Surface Recognition on the ATP Synthase Epsilon Chain: A Nanobody Case Study

The target is the epsilon chain of an actinobacterial ATP synthase, possibly a single domain of it. This chain belongs to the rotating central stalk of the enzyme. The binder, a nanobody, covers a surface built mostly from strands and the loops between them, with a small contribution from a helix. The surface is mixed in character: L28, M42, M44, F68 and L79 offer greasy contacts, D29, D47, E66 and E81 carry negative charge, and R111 on the helix supplies a positive one. Every structure and every binding effect described here is computed; none has been measured in an experiment.

Target sequence: MATLNVAMTSTKRNVWEGDASLVVLRTLDGEVGIMPGHSPLMGMLSDGPILIRPVEGEDIRAYIHEGFCTVDGNRVIILAEWLEMASEIDVRQAEQELEEARKQGTEAEVRKQEGRLQVAVGPHH

Starting nanobody: QVQLQESGGGLVQAGGSLRLSCAASGNISSISSMGWYRQAPGKEREFVAAIKRSGSTFYADSVKGRFTISRDNAKNTVYLQMNSLKPEDTAVYYCASVSDVYWGQGTQVTVSS

A model of the two together, with the target as the first chain:
Amino acid sequence: MATLNVAMTSTKRNVWEGDASLVVLRTLDGEVGIMPGHSPLMGMLSDGPILIRPVEGEDIRAYIHEGFCTVDGNRVIILAEWLEMASEIDVRQAEQELEEARKQGTEAEVRKQEGRLQVAVGPHH
Amino acid sequence: QVQLQESGGGLVQAGGSLRLSCAASGNISSISSMGWYRQAPGKEREFVAAIKRSGSTFYADSVKGRFTISRDNAKNTVYLQMNSLKPEDTAVYYCASVSDVYWGQGTQVTVSS
Repeated sequence: MATLNVAMTSTKRNVWEGDASLVVLRTLDGEVGIMPGHSPLMGMLSDGPILIRPVEGEDIRAYIHEGFCTVDGNRVIILAEWLEMASEIDVRQAEQELEEARKQGTEAEVRKQEGRLQVAVGPHH
Repeated sequence: QVQLQESGGGLVQAGGSLRLSCAASGNISSISSMGWYRQAPGKEREFVAAIKRSGSTFYADSVKGRFTISRDNAKNTVYLQMNSLKPEDTAVYYCASVSDVYWGQGTQVTVSS
């Protein structure tokens, strides 16, 4: 069965490498799901959640900042300035930031904190 | 809100050069990585070049060695120096930013043979 070969790295570390059946991320044109056989893609990623579904094991979720992605054949390379794995997100801090952003009406910050919470605790928005 | 304004497009003979500029204005506190995309008639928009806030650069294979992206943070402006232009570089070139996604309105580059 065809699979994706995925490498996700930040400037400071190799975050995850492995075979996957699906990668979901956000380009500047919106959300895109990448499966084996996807056409070539190269471009900047908007800040937001990323999902990797490994062929074995649990889904990998992260919130990515300043990302770049290439897809060539079944090889997927994800580079980020930095990222937060689901387990690395401080949920209480994100909830506090979200509350403050809503009070101030800062829509970009609301989207950021909602996205970080989605990564950390899953979709319930 | 951020506004992006491209300039510098035009008609040029193959082998020539152009320099595109993208000036950012408005609430620019959210500006981070910026880049250039292009769209030829009947084709999907494709990546050309990007520059991170840190200064790191990325290029599509089709333009490596011919195009150079650079950034003047004091002017909030990103440039694309395009050398050795080919007819296949003919497209509308769009500037884009990342942290909140903004697109410019585009500038036409036409390369005649």

Residues are numbered sequentially along each chain. In the starting design's modelled interface, binder S33 (CDR1) hydrogen-bonds to target E66, K52 (CDR2) forms a salt bridge with E81, and F58 (CDR2) lies against F68 and L79. In CDR3, V98 meets M44, V101 meets L28, and D100 pairs with R111. Framework residues Y37, R45, F47 and W103 complete the contact. This design is the first incumbent, and each variant below is compared with the incumbent of its moment.

Variant 1. The mutations are G35P in CDR1 and V101P in CDR3. It seems that this variant would bind the target far less strongly than the incumbent, which stays. Binder G35 lies close to target M44 with hardly any contact, while V101 rests on L28. With both prolines in place, the model finds no binding pose it trusts. Proline stiffens the backbone, which may be poorly tolerated in these loops, though the pair cannot be separated.

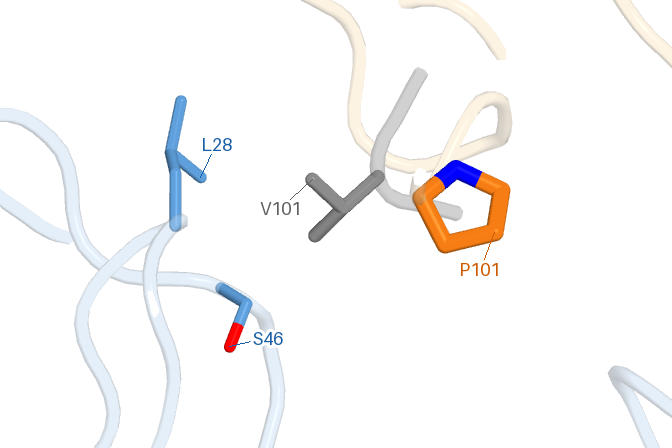
Close-up of V101P laid onto the earlier design's pose, with the old side chain gray, the new one orange, and target residues L28 and S46 blue. The close-ups each come from a single predicted structure, whose polar contacts are dashed; only those that persist from model to model count as bonds in the text.

Variant 2. The mutations are F58I in CDR2 and D100Q in CDR3. Annotation for the binder: the pair is predicted to make it bind the target far worse, and the incumbent stays. F58 had covered target F68 and L79, and D100 had paired with R111. No reliable pose emerges for the variant. Glutamine has no charge to offer R111, and isoleucine lacks the aromatic ring; either loss could contribute.

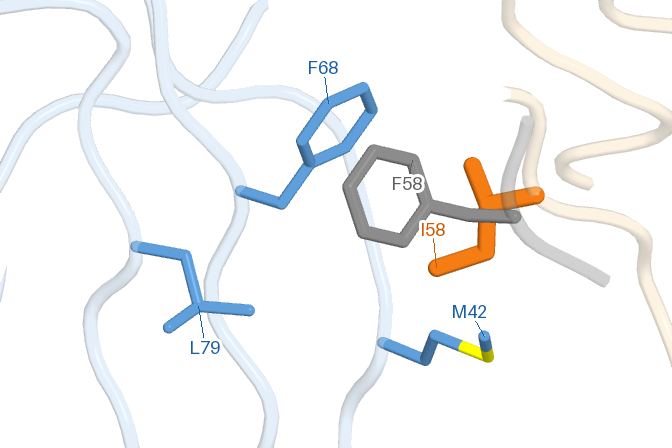
Close-up of F58I beside target residues M42, F68 and L79.

Variant 3. The mutations are G35R in CDR1 and K52H in CDR2. From what the model says, they likely diminish binding severely, and the incumbent stays. K52 had held target E81 through a salt bridge, and G35 had only grazed M44. The model cannot place the variant with confidence. Arginine is very large for a position occupied by glycine, so crowding is a plausible reason, but the histidine may also matter.

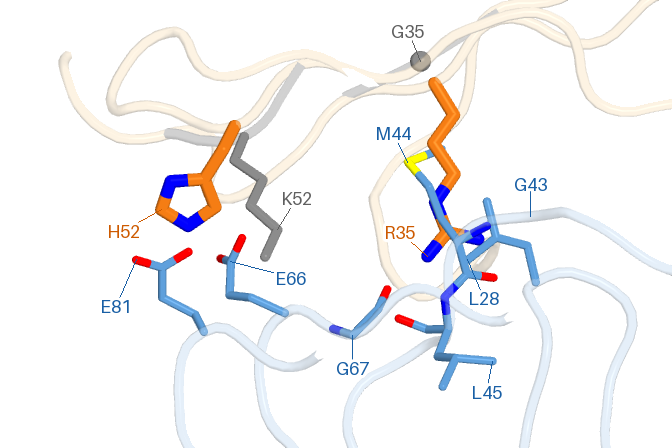
Close-up of K52H and G35R laid onto the earlier design's pose, near target residues M44, E66 and E81.

Variant 4. The mutations are G35V in CDR1, with V98H and V101Y in CDR3. It seems that the variant would bind far less strongly than the incumbent, which stays. In the incumbent, V98 rests on target M44 and V101 on L28, two greasy contacts. The predicted pose of the variant is too uncertain to read. All three new side chains are larger than those they replace, which may be more than this closely fitted region accepts.

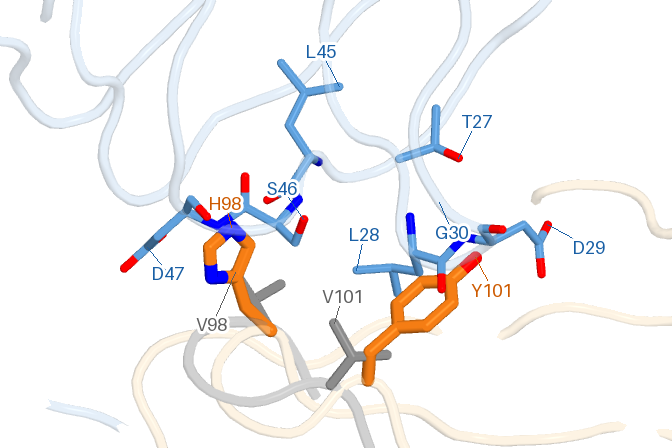
Close-up of V98H and V101Y laid onto the earlier design's pose, near target residues L28, L45, S46 and D47.

Variant 5. The mutations are R53K in CDR2 and V98I in CDR3. Annotation for the binder: together they are predicted to make it bind the target worse, and the incumbent stays. R53 had brushed target E66; K53 keeps no lasting contact. I98 still covers M44 and now reaches E66 as well. The contacts do not explain the result clearly, but the added reach at position 98 brings no predicted gain.

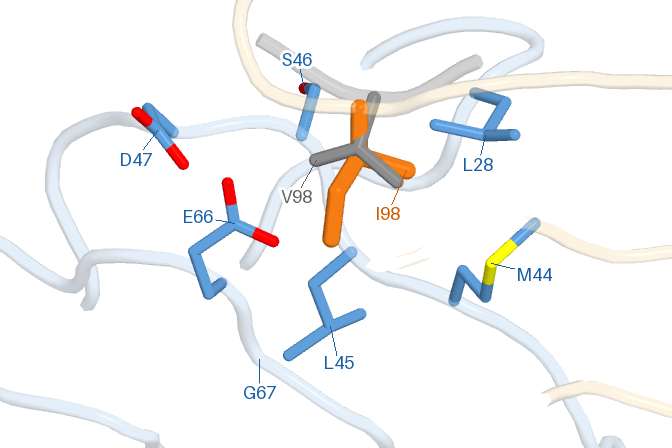
Close-up of V98I among target residues M44, L45 and E66.

Variant 6. The mutations are R53Q in CDR2 and S99W in CDR3. From what the model says, they likely diminish binding by a wide margin, and the incumbent stays. Both original residues touch the target only lightly, R53 at E66 and S99 at D47. With the changes made, no dependable pose remains. Tryptophan is far bulkier than serine and may not fit beside D47, although the loss of arginine's charge cannot be excluded.

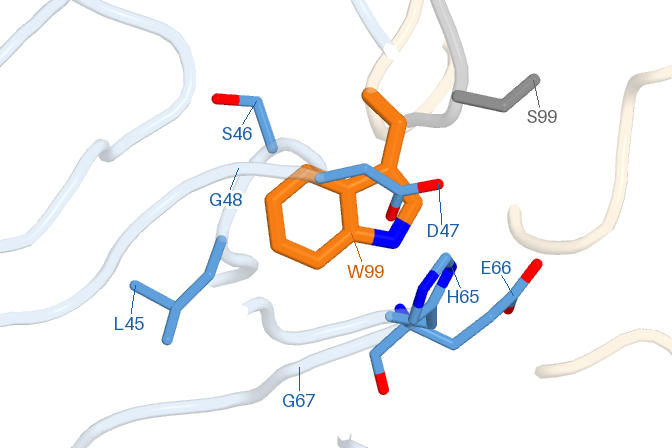
Close-up of S99W laid onto the earlier design's pose, near target residues L45, D47 and E66.

Variant 7. The mutations are K52M and F58L in CDR2, and V101D in CDR3. It seems that the variant would bind the target more strongly than the incumbent, and it becomes the new incumbent. M52 gives up the salt bridge with target E81 but spreads over G67, F68, L79 and E81. L58 covers M42, F68 and T70. D101 leaves L28 for a salt bridge with R26 and a hydrogen bond to S46. The D100 pairing with R111 disappears. Methionine probably suits the greasy strand surface, but the three mutations share any credit.

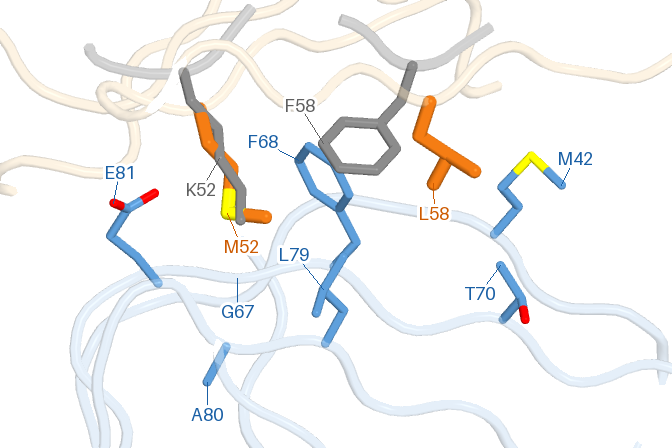
Close-up of K52M and F58L over target residues M42, F68, L79 and E81.

Variant 8. The mutations are G35P in CDR1 and S54D in CDR2. Annotation for the binder: the pair is predicted to make it bind the target far worse, and the incumbent stays. S54 had hydrogen-bonded to target E81 through both its backbone and its side chain. The variant yields no pose worth trusting. Aspartate would set a negative charge near another in E81, a likely source of repulsion, but G35P is present too.

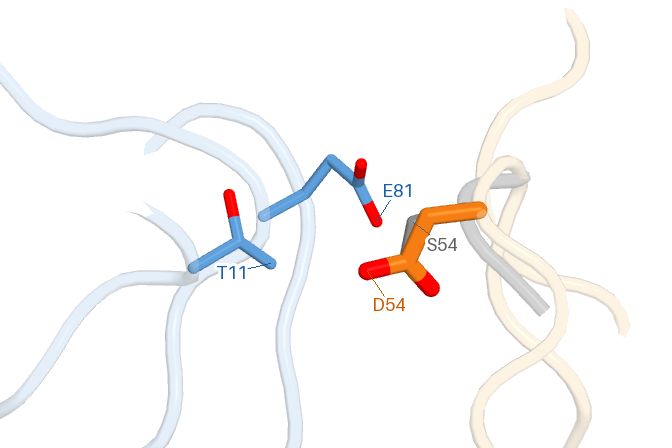
Close-up of S54D laid onto the earlier design's pose, near target residues T11 and E81.

Variant 9. The mutations are G35R in CDR1 and D101E in CDR3. From what the model says, they likely diminish binding severely, and the incumbent stays. D101 had paired with target R26 and hydrogen-bonded to S46. Glutamate keeps the charge but is longer, and the predicted pose is no longer reliable. The bulk of arginine in place of glycine is a plausible cause; the part played by D101E remains open.

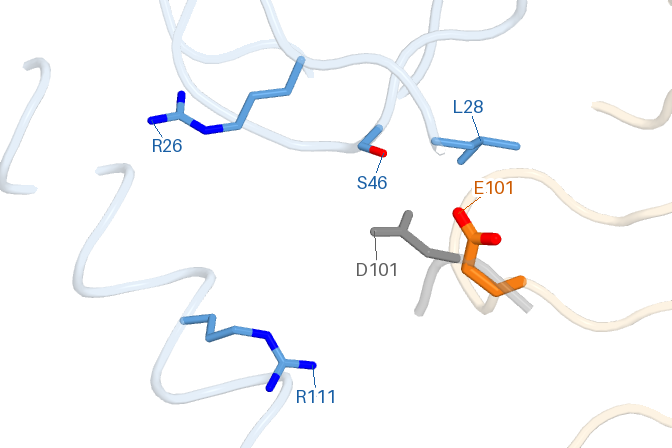
Close-up of D101E near target residues R26, L28, S46 and R111.

Variant 10. The mutations are S54K in CDR2 and V98I in CDR3. It seems that the variant would bind far less strongly than the incumbent, which stays. K54 only skims target T11 and E81, so both hydrogen bonds from position 54 are gone. I98 keeps V98's contacts with L28, M44 and E66 and adds L45. Lysine's positive charge evidently does not make up for the lost bonds in the model, which may account for part of the drop.

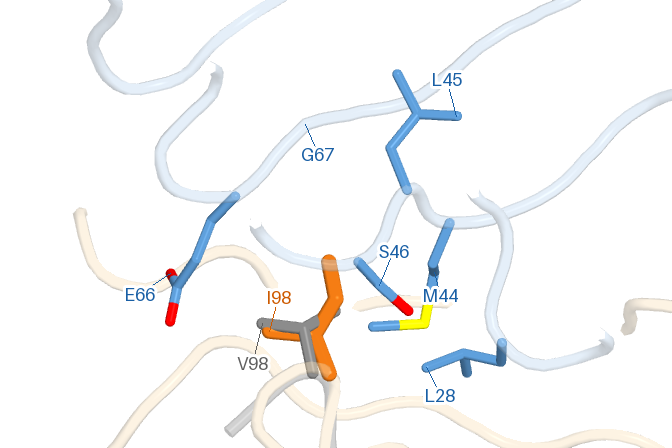
Close-up of V98I among target residues L28, M44, L45 and E66.

Variant 11. The mutations are S32Y in CDR1 and V98I in CDR3. Annotation for the binder: together they are predicted to make it bind the target far worse, and the incumbent stays. Y32 lies against target E66, where S32 had made only slight contact, and I98 gains L45 and S46. The backbone hydrogen bond from S54 to E81 is lost. More contact therefore accompanies a worse prediction; perhaps the larger side chains disturb the fit elsewhere.

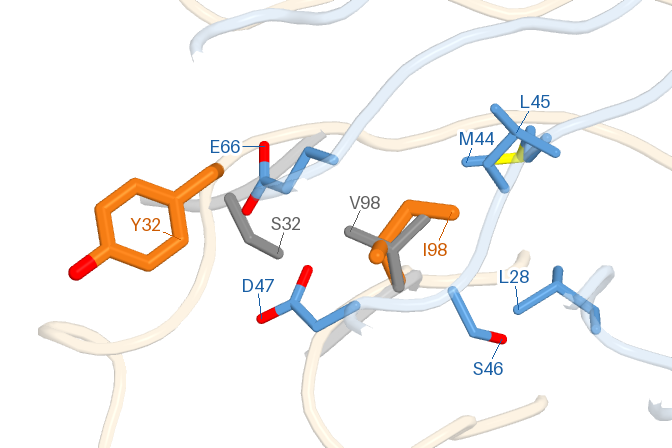
Close-up of V98I and S32Y near target residues M44, L45, S46 and E66.

Variant 12. The mutations are D100M and D101Y, neighbors in CDR3. From what the model says, they likely diminish binding, and the incumbent stays. D100 had only brushed target A108, and M100 holds no lasting contact. Y101 rests on S46 but loses the salt bridge with R26 and the hydrogen bond. The framework pairing of R45 with D29 also goes. Removing two negative charges near R26 and R111 is a reasonable explanation.

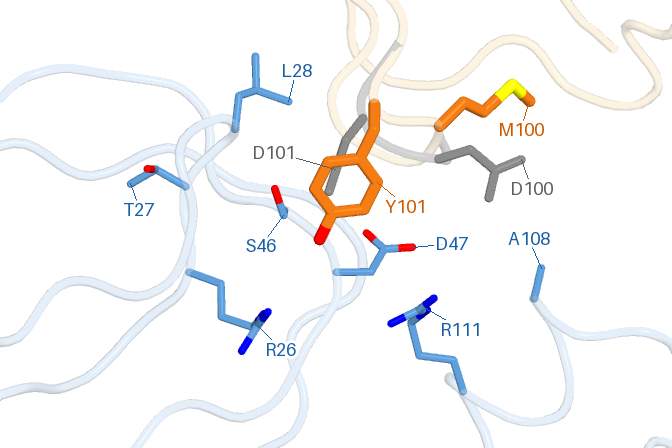
Close-up of D101Y and D100M near target residues R26, L28, S46 and R111.

Variant 13. The mutations are S32G in CDR1 and S56T in CDR2. It seems that the variant would bind the target more strongly than the incumbent, and it takes over that role. G32 still only grazes target E66, and T56 lightly touches L79 as well as F68. Elsewhere, M52 reaches A80, R53 gains a backbone hydrogen bond to E66 and D101 meets L28, while S54 loses its backbone bond to E81. Threonine's extra methyl may help slightly beside F68 and L79, but the contacts do not settle which mutation matters.

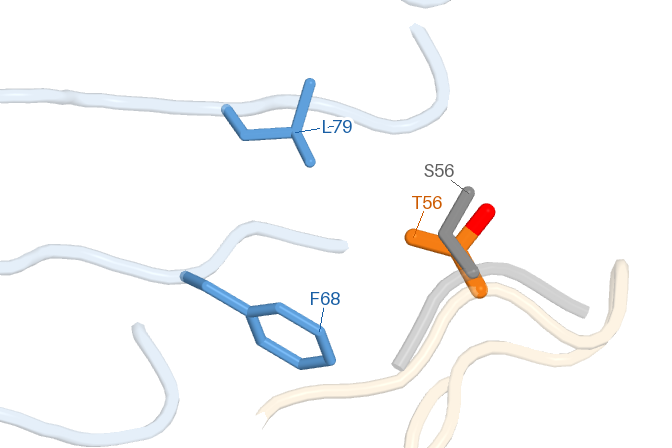
Close-up of S56T beside target residues F68 and L79.

Variant 14. The mutations are I28T in CDR1 and V98T in CDR3. Annotation for the binder: the pair is predicted to make it bind the target better, and the variant becomes the incumbent. Position 28 has no lasting target contact before or after. T98 keeps M44 but gives up L28 and L45. Meanwhile S33 comes to rest on M44, and S99 hydrogen-bonds to D47. Threonine is about valine's size but more polar, which may suit a spot close to S46 and D47.

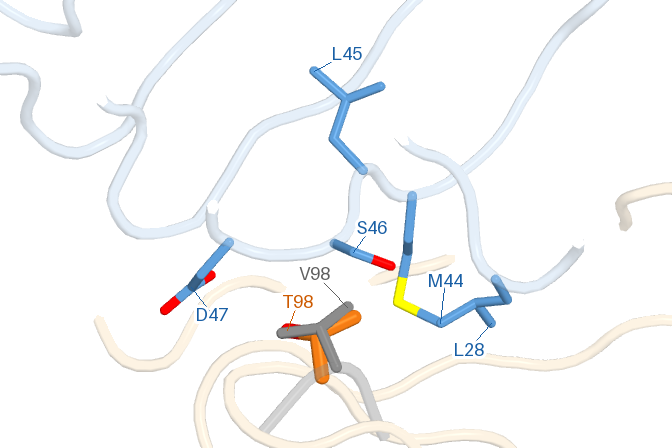
Close-up of V98T near target residues M44, L45, S46 and D47.

Variant 15. The mutations are G35S in CDR1 and T98N in CDR3. From what the model says, they likely diminish binding by a wide margin, and the incumbent stays. S35 now rests on target M44, and N98 hydrogen-bonds to D47 through both backbone and side chain. In exchange, S99 loses its bond to D47 and D101 its contact with L28. The new bonds alone would not suggest so large a drop; even serine's small bulk at position 35 may be unwelcome.

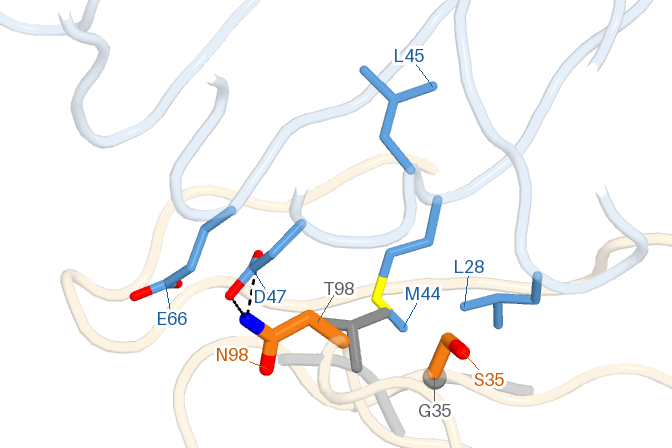
Close-up of T98N and G35S near target residues M44, L45 and D47.

Variant 16. The mutations are S33I in CDR1 and S97N in CDR3. It seems that the variant would bind far less strongly than the incumbent, which stays. S33 had hydrogen-bonded to target E66 through both backbone and side chain; I33 makes neither bond and covers M44, E66 and F68 instead. N97 only skims L28, and the S99 bond to D47 is lost. Isoleucine cannot replace serine's hydroxyl, a likely part of the cost.

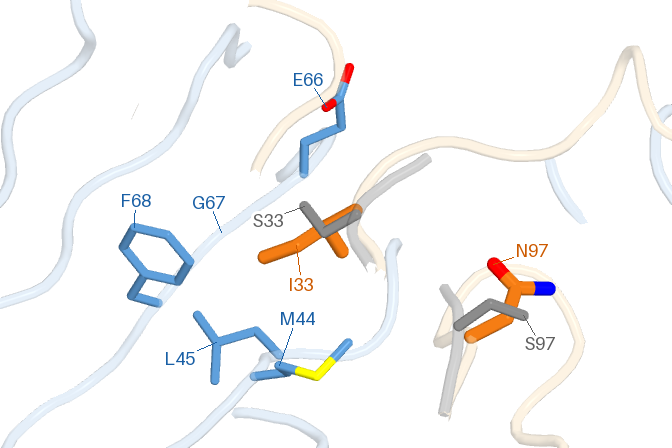
Close-up of S33I and S97N near target residues M44, E66 and F68.

The overall best is variant 14, predicted to bind far better than the starting design. It carries I28T, S32G, K52M, S56T, F58L, V98T and V101D. In its modelled interface, D100 again pairs with target R111, and D101 meets L28 and hydrogen-bonds to S46.

Final nanobody: QVQLQESGGGLVQAGGSLRLSCAASGNTSSIGSMGWYRQAPGKEREFVAAIMRSGTTLYADSVKGRFTISRDNAKNTVYLQMNSLKPEDTAVYYCASTSDDYWGQGTQVTVSS

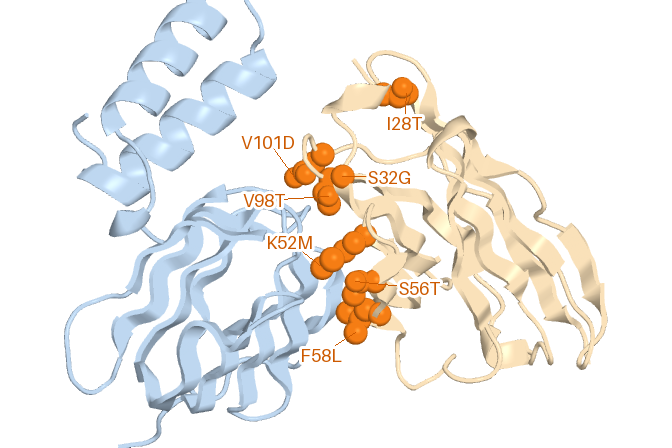
The whole final complex, with the target pale blue, the binder pale orange, and the side chains that differ from the start shown as orange spheres.

What this target wants from a binder, as far as the predictions go, is a greasy center with well-placed polar partners. In CDR2, positions 52 and 58 cover the strand residues M42, F68 and L79, and the predictions favor flexible, unbranched-at-the-base side chains there: methionine and leucine, tested together. Histidine at 52 and isoleucine at 58 appear only in failing pairs, so their own cost is uncertain.

Small hydroxyl residues serve the acidic edge. S33 answers E66 and S54 answers E81, and every replacement tried at either position accompanies a far worse prediction, always beside a second mutation. In CDR3, an acid at 100 can pair with R111, and aspartate at 101 can reach S46; the alternatives tried after aspartate arrived at 101, glutamate and tyrosine, both come with losses. Position 98 favors a modest side chain such as threonine. Isoleucine there gathers more contacts yet sits in a losing variant each time.

The clearest caution concerns G35. Proline, arginine, valine and serine all accompany far worse predictions, so glycine is best left alone, even though no variant tests the position by itself. Bulk at 32 or 99 also looks risky. Framework residues Y37, F47 and W103 contribute contacts throughout the final interface but are never varied, so their importance is inferred rather than tested. Above all, the predictions favor fit over sheer contact: added contacts often accompany a weaker result.